A nanobody against an archaeal BsuPI domain protein

The starting design was a 112-residue nanobody that sat across several strands and neighbouring loops of its target, an archaeal intracellular proteinase inhibitor BsuPI domain-containing protein. All structures here came from models, and binding effects were predicted from those interfaces rather than measured.

Target sequence: MQDEDMEKILKLEIKSLKMGDFTLNLEIQVSNMGDIDLRLKLIDNTLATLKMMNFHGEHMFEHPIKVGSSEIYIRAGKSYVLNCKVKLPPLGSGIYYIYLASSFLLDIFPKFVYLESTLKKVIL

Starting nanobody, numbered sequentially like the target: EVQLVESGGGLVQAGGSLRLSCVASGITLAGNILAWYRQPPGNERDWVATISETGTYYADSVKGRFTVSRDNAKNTLYLQMNSLEPEDTATYYCWDDRNRIWGQGTLVTVSS

Predicted structure:
Amino acid sequence: MQDEDMEKILKLEIKSLKMGDFTLNLEIQVSNMGDIDLRLKLIDNTLATLKMMNFHGEHMFEHPIKVGSSEIYIRAGKSYVLNCKVKLPPLGSGIYYIYLASSFLLDIFPKFVYLESTLKKVIL
Amino acid sequence: EVQLVESGGGLVQAGGSLRLSCVASGITLAGNILAWYRQPPGNERDWVATISETGTYYADSVKGRFTVSRDNAKNTLYLQMNSLEPEDTATYYCWDDRNRIWGQGTLVTVSS
């Protein structure tokens, strides 16, 4: 479950999304909206996991988005940005929804934190 | 039906050891980020330990005394607790981060 206090401090977003030939091009942003610098320890070097649902809310696909580090540092009021490509499996035509989910450990308060982005619609 | 069921809690004297188990049914634990939490009497649930595909992570208060592990063949998460202290008294819960589900809890009481 998301921690309500962390939702006021950290935000996970899909800032831009472009669909290619079965490839999603994503701009992912993690924002520190608080007034102190944060060090986030990433589980398995994973910044976020892309999750895709069909119209009925069934999870069809997920893909961990890895970075080259076990942690990221985000200064107060700043953001960490990553551009990535995710290759989709063969999926049928229709309406799908994607979102990002992320779990990490905060240094300043050894606390396991969960964040989700808002949903984005994808039409195949 | 999807469930996580903890066991192995009980009464133990300070300095003693216990091994907790968390058995999953209806889901597969292999590859998931899994965690142990504990809730001391009258307090909030605190993070204890996490295991992932590539590593283990511990709260400072338990580092060196507790070991998290799993057996994918038995679909079971473990917490080995050594050198127990009265401050370790709590209900212990397992957590599957991928599926966002909690176990039922198992009570550990450490007496002086």

The binder's CDR2 lay along a target loop, with Ser52, Glu53 and Thr54 hydrogen-bonded to Asp44 and Tyr57 resting on Ile43. Binder Ile33, Trp47 and Thr50 covered a hydrophobic patch formed by target Ile43, Leu105, Pro110 and Phe112. From CDR3, Asp97, Arg98 and Arg100 reached target Ser103, Glu62 and Tyr114, respectively.

The first step, T54S/R100K, changed the threonine bonded to target Asp44 and the arginine lying on Tyr114. It was predicted to bind worse than the parent sequence, meaning the best design so far. Ser54 kept its bonds and Lys100 gained target Tyr99 and Glu116 as partners, but binder Tyr57 left Ile43 and Asp97 left Phe112. That lost packing may have outweighed the gains.

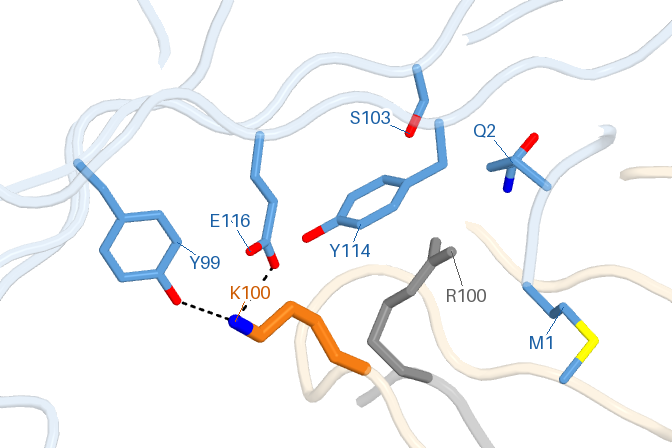
R100K near target Tyr99, Tyr114 and Glu116, with the old side chain gray, the new one orange and target residues blue. Here and below, any dashes link polar atoms that lie close in one sampled model; the discussion ignores those that don't recur across predictions.

E53H/Y57M replaced the glutamate whose backbone bonded to target Asp44 and the tyrosine on Ile43. Predicted binding was far worse. The complex could not be modelled reliably, leaving no contacts to explain why.

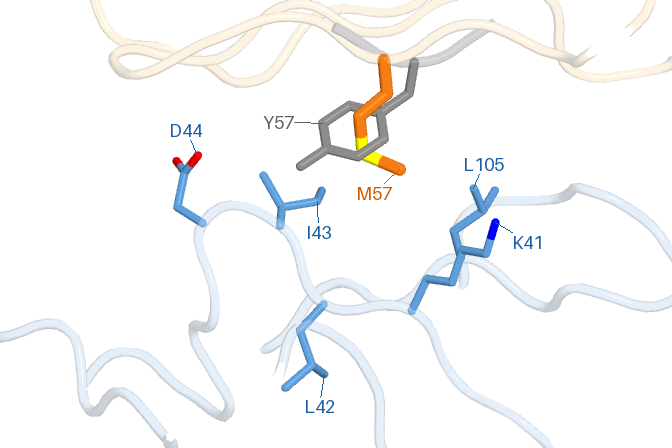
Y57M beside target Lys41, Leu42, Ile43 and Leu105.

Next, T50I/R100G altered the residues against target Phe112 and Tyr114. The pair was predicted to be strongly deleterious, and gave no dependable placement. Glycine would leave no side chain to cover Tyr114, which may have contributed.

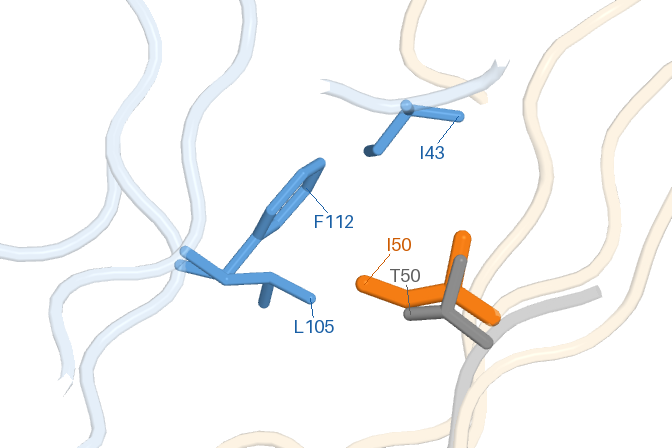
T50I among target Ile43, Leu105 and Phe112.

T50I/G55N changed the same threonine on target Phe112, along with a glycine that only grazed Asp44. This design was predicted to bind far better and became the parent sequence. Ile50 reached target Leu105 as well as Phe112, and Asn55 hydrogen-bonded to Asp44, although binder Trp47 left Pro110 and Thr54 lost its backbone bond. A larger nonpolar group plausibly suited the patch, and an amide the acidic loop, but neither was tested alone.

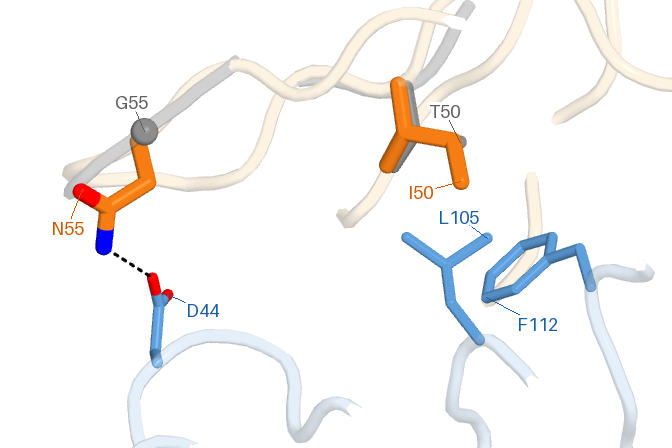
T50I and G55N with target Asp44, Leu105 and Phe112.

I50T/D97E reverted the isoleucine on target Leu105 and Phe112 and lengthened the aspartate that touched Ser103 and Phe112. The prediction was for worse binding. Glu97 kept the Ser103 bond and met Tyr114, while Thr50 lost Leu105. Reduced hydrophobic cover may have mattered more than the contacts gained, which included binder Tyr37 on Phe112.

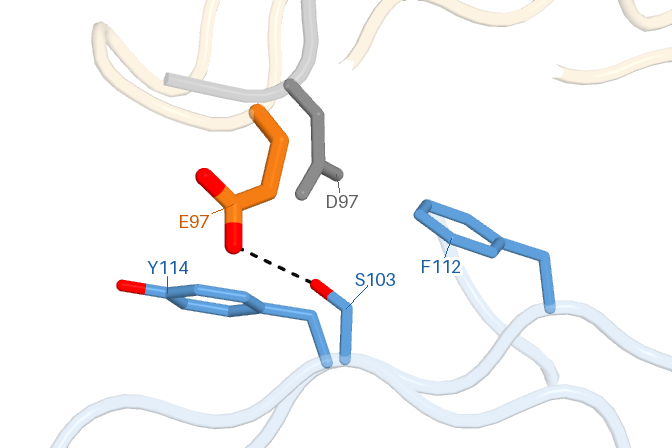
D97E near target Ser103, Phe112 and Tyr114.

In I50T/T54S, that reversion came with trimming of the threonine bonded to target Asp44. The variant was predicted to bind far worse. Thr50 again fell short of target Leu105, Ser54 scarcely reached Asp44, and binder Trp47 left Lys111, suggesting a looser hold on both patch and loop.

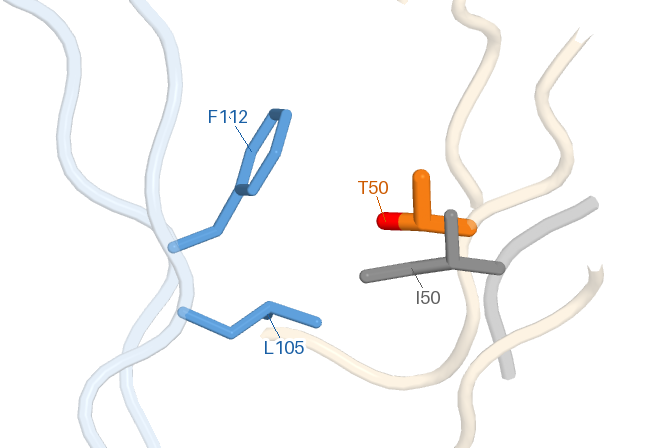
I50T beside target Leu105 and Phe112.

T54S/R100P changed a hydrogen-bond partner of target Asp44 and the arginine over Tyr114. A large deleterious effect was predicted. Pro100 still touched Tyr114, but Ser54 lost its bond and binder Asp97 parted from Ser103 and Phe112. New aromatic packing by framework Tyr37 and Trp95 apparently could not compensate.

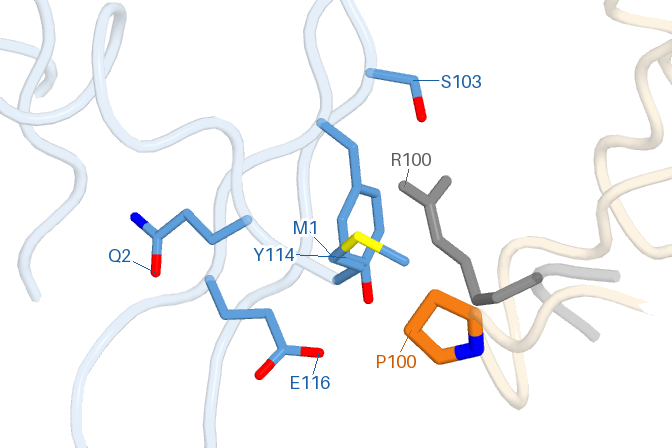
R100P with target Ser103, Tyr114 and Glu116.

S52P/R98Y exchanged the serine bonded to target Asp44 and the arginine salt-bridged to Glu62. Binding was predicted to be much worse, with no trustworthy structure. Proline lacks the hydroxyl and tyrosine the positive charge, though either explanation is conjecture.

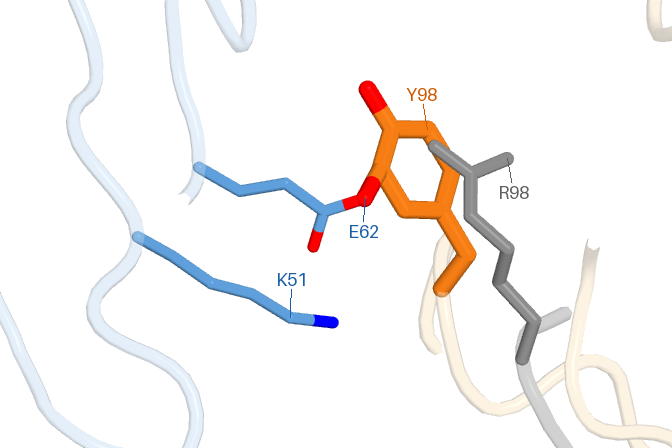
R98Y near target Lys51 and Glu62.

I50T/E53K replaced the isoleucine on target Leu105 and Phe112 and a glutamate that now only brushed Asp44. It too was predicted to bind far worse. The binder's position was too uncertain to separate the smaller side chain's effect from the charge reversal's.

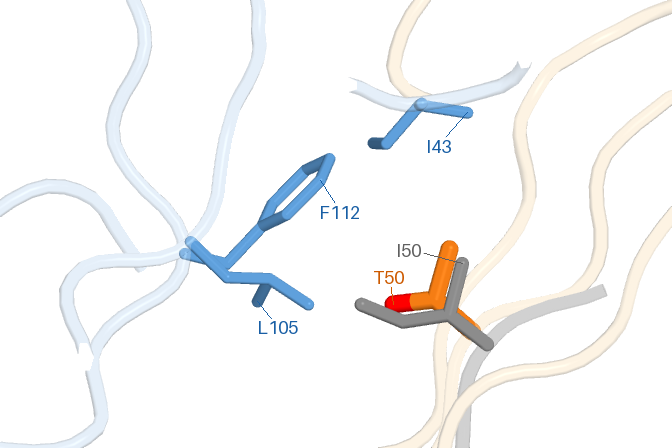
I50T among target Ile43, Leu105 and Phe112.

N55R/R100F swapped the asparagine bonded to target Asp44 and the arginine on Tyr114. These substitutions were predicted to be highly deleterious, and no convincing arrangement emerged. Arginine near an acid and phenylalanine near a ring look reasonable, but their shapes may not have fitted.

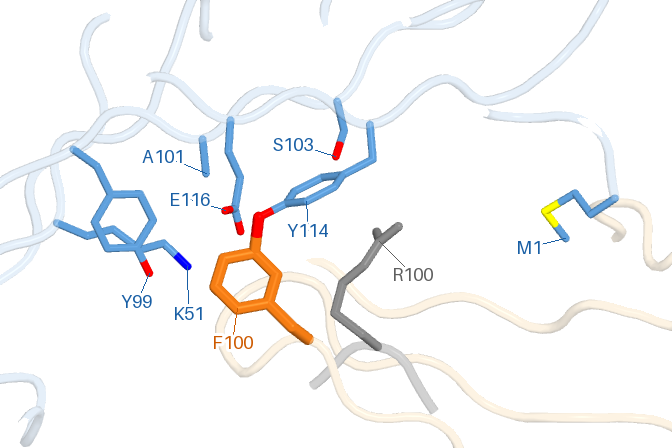
R100F near target Tyr99, Tyr114 and Glu116.

S52G/D97E removed the hydroxyl bonded to target Asp44 and extended the acid touching Ser103 and Phe112. The pair was predicted to be beneficial and was carried into the parent sequence. Gly52 only skimmed the loop, while Glu97 both bonded to and packed against Ser103. Binder Ile50 traded Leu105 for Ile43, Tyr37 met Phe112, Trp47 regained Pro110, and Asn55 now bonded to the loop's backbone, without its Asp44 side-chain bond. Glycine may have let the interface resettle, though its share cannot be separated from that of Glu97.

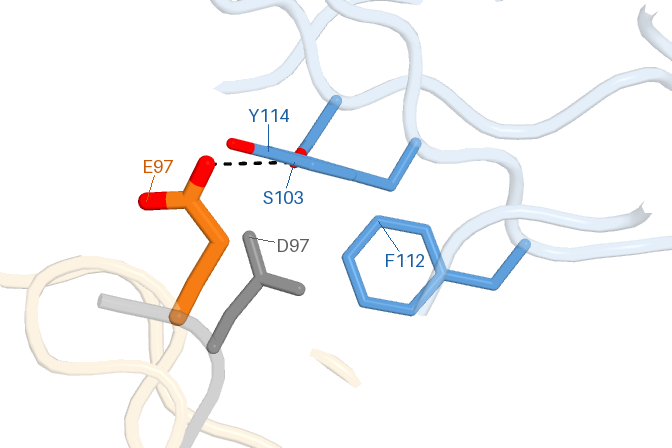
D97E with target Ser103, Phe112 and Tyr114.

Y57F/R98W changed the tyrosine that spanned target Lys41, Leu42, Ile43 and Leu105 and bonded to the Leu42 backbone, plus the arginine paired with Glu62. Predicted binding became far worse. Phe57 lost Leu42, and Trp98 made hydrogen bonds to target Glu62 and Lys51 but no salt bridge. Binder Tyr37 also left Phe112. The missing hydroxyl and charge are likely causes.

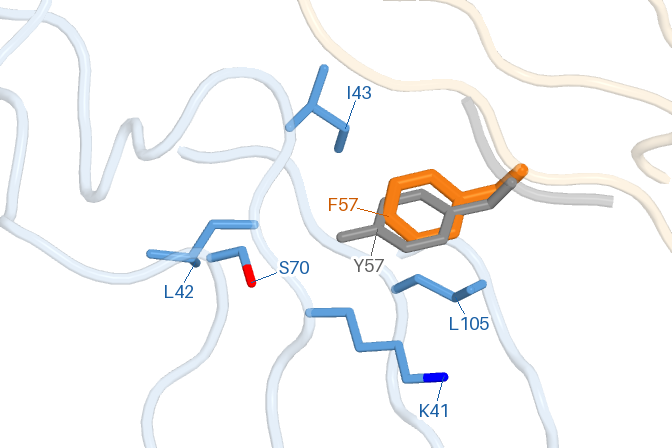
Y57F beside target Lys41, Leu42, Ile43 and Leu105.

I33T/E53K altered the CDR1 isoleucine on target Ile43 and the glutamate whose backbone bonded to Asp44. It was predicted to bind much worse. Both contacts survived, and only binder Tyr57's packing on Ile43 disappeared, so the contacts hardly explain so large a drop.

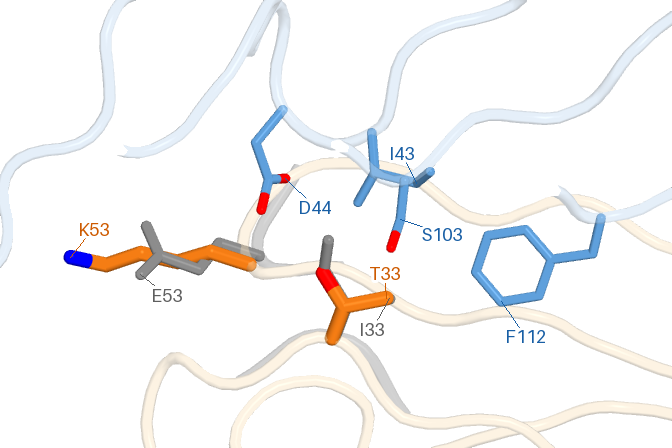
I33T and E53K with target Ile43, Asp44 and Phe112.

N55W/R100P replaced the asparagine bonded to the backbone of target Leu42 and Asp44, and the arginine against Tyr114. The predicted effect was severely deleterious. No reliable complex resulted, but tryptophan may have been too bulky for the amide's place, and proline may have constrained CDR3.

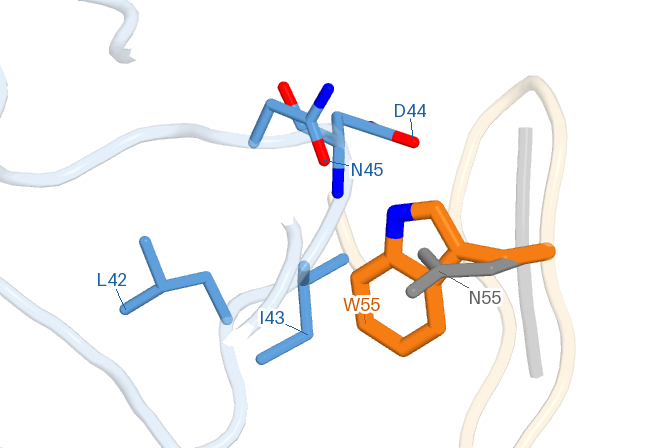
N55W laid onto the parent's pose, near target Leu42, Ile43 and Asp44.

I33D/N55D put acids in place of the isoleucine on target Ile43 and the asparagine bonded to the loop backbone. This variant was predicted to bind far worse and could not be placed with confidence. Charge against a hydrophobic residue and repulsion from target Asp44 are plausible reasons.

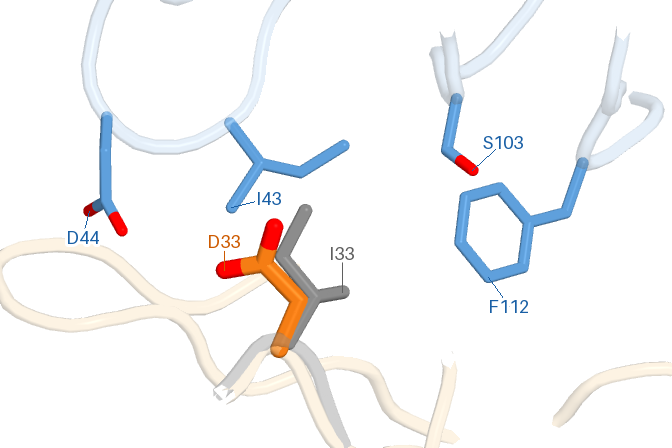
I33D laid onto the parent's pose, near target Ile43, Asp44 and Phe112.

I50T/T54S was then tried in this parent sequence, where Ile50 touched target Ile43 and Phe112 and Thr54 bonded to Asp44. Much worse binding was predicted. Ser54 kept its bonds, but Thr50 lost Ile43 and binder Tyr37 lost Phe112, pointing to thinner hydrophobic packing.

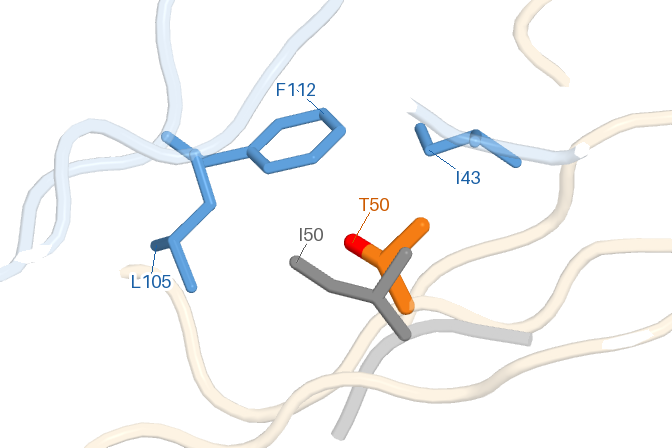
I50T with target Ile43, Leu105 and Phe112.

The best design overall carried T50I/S52G/G55N/D97E. Its interface was confidently modelled, and it was predicted to bind far better than the start.

Final sequence: EVQLVESGGGLVQAGGSLRLSCVASGITLAGNILAWYRQPPGNERDWVAIIGETNTYYADSVKGRFTVSRDNAKNTLYLQMNSLEPEDTATYYCWDERNRIWGQGTLVTVSS

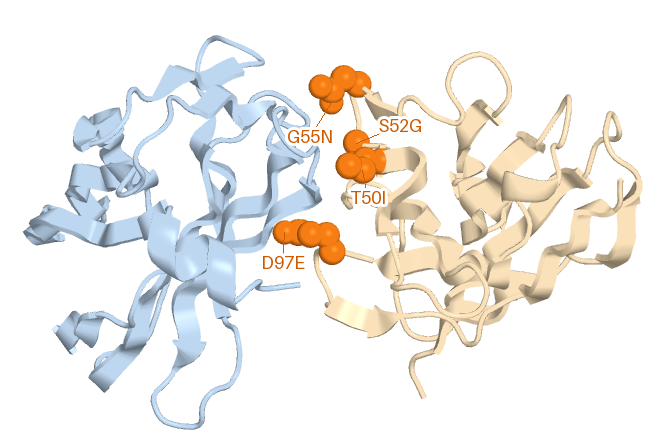
The final complex, with the target pale blue, the binder pale orange and side chains that differ from the start as orange spheres.

For this target, the predictions favored nonpolar cover over Ile43, Leu105, Pro110 and Phe112, supplied by binder Ile33, Ile50 and the framework aromatics Tyr37 and Trp47. Along the target's Leu42 to Asp44 loop, they favored neutral hydrogen-bonding side chains, namely Thr54, Asn55 and Tyr57, with glycine accommodated at binder position 52 and glutamate retained at 53. In CDR3 they favored an acid at 97 for target Ser103, Arg98 for Glu62 and Arg100 over Tyr114.

Because substitutions came in pairs, advice on any single position is an inference. With that limit, the predictions argued against polar replacements for binder Ile33 or Ile50, proline at 52, lysine or histidine at 53, serine at 54, bulky or charged residues at 55, and giving up Tyr57 or either CDR3 arginine at the interface.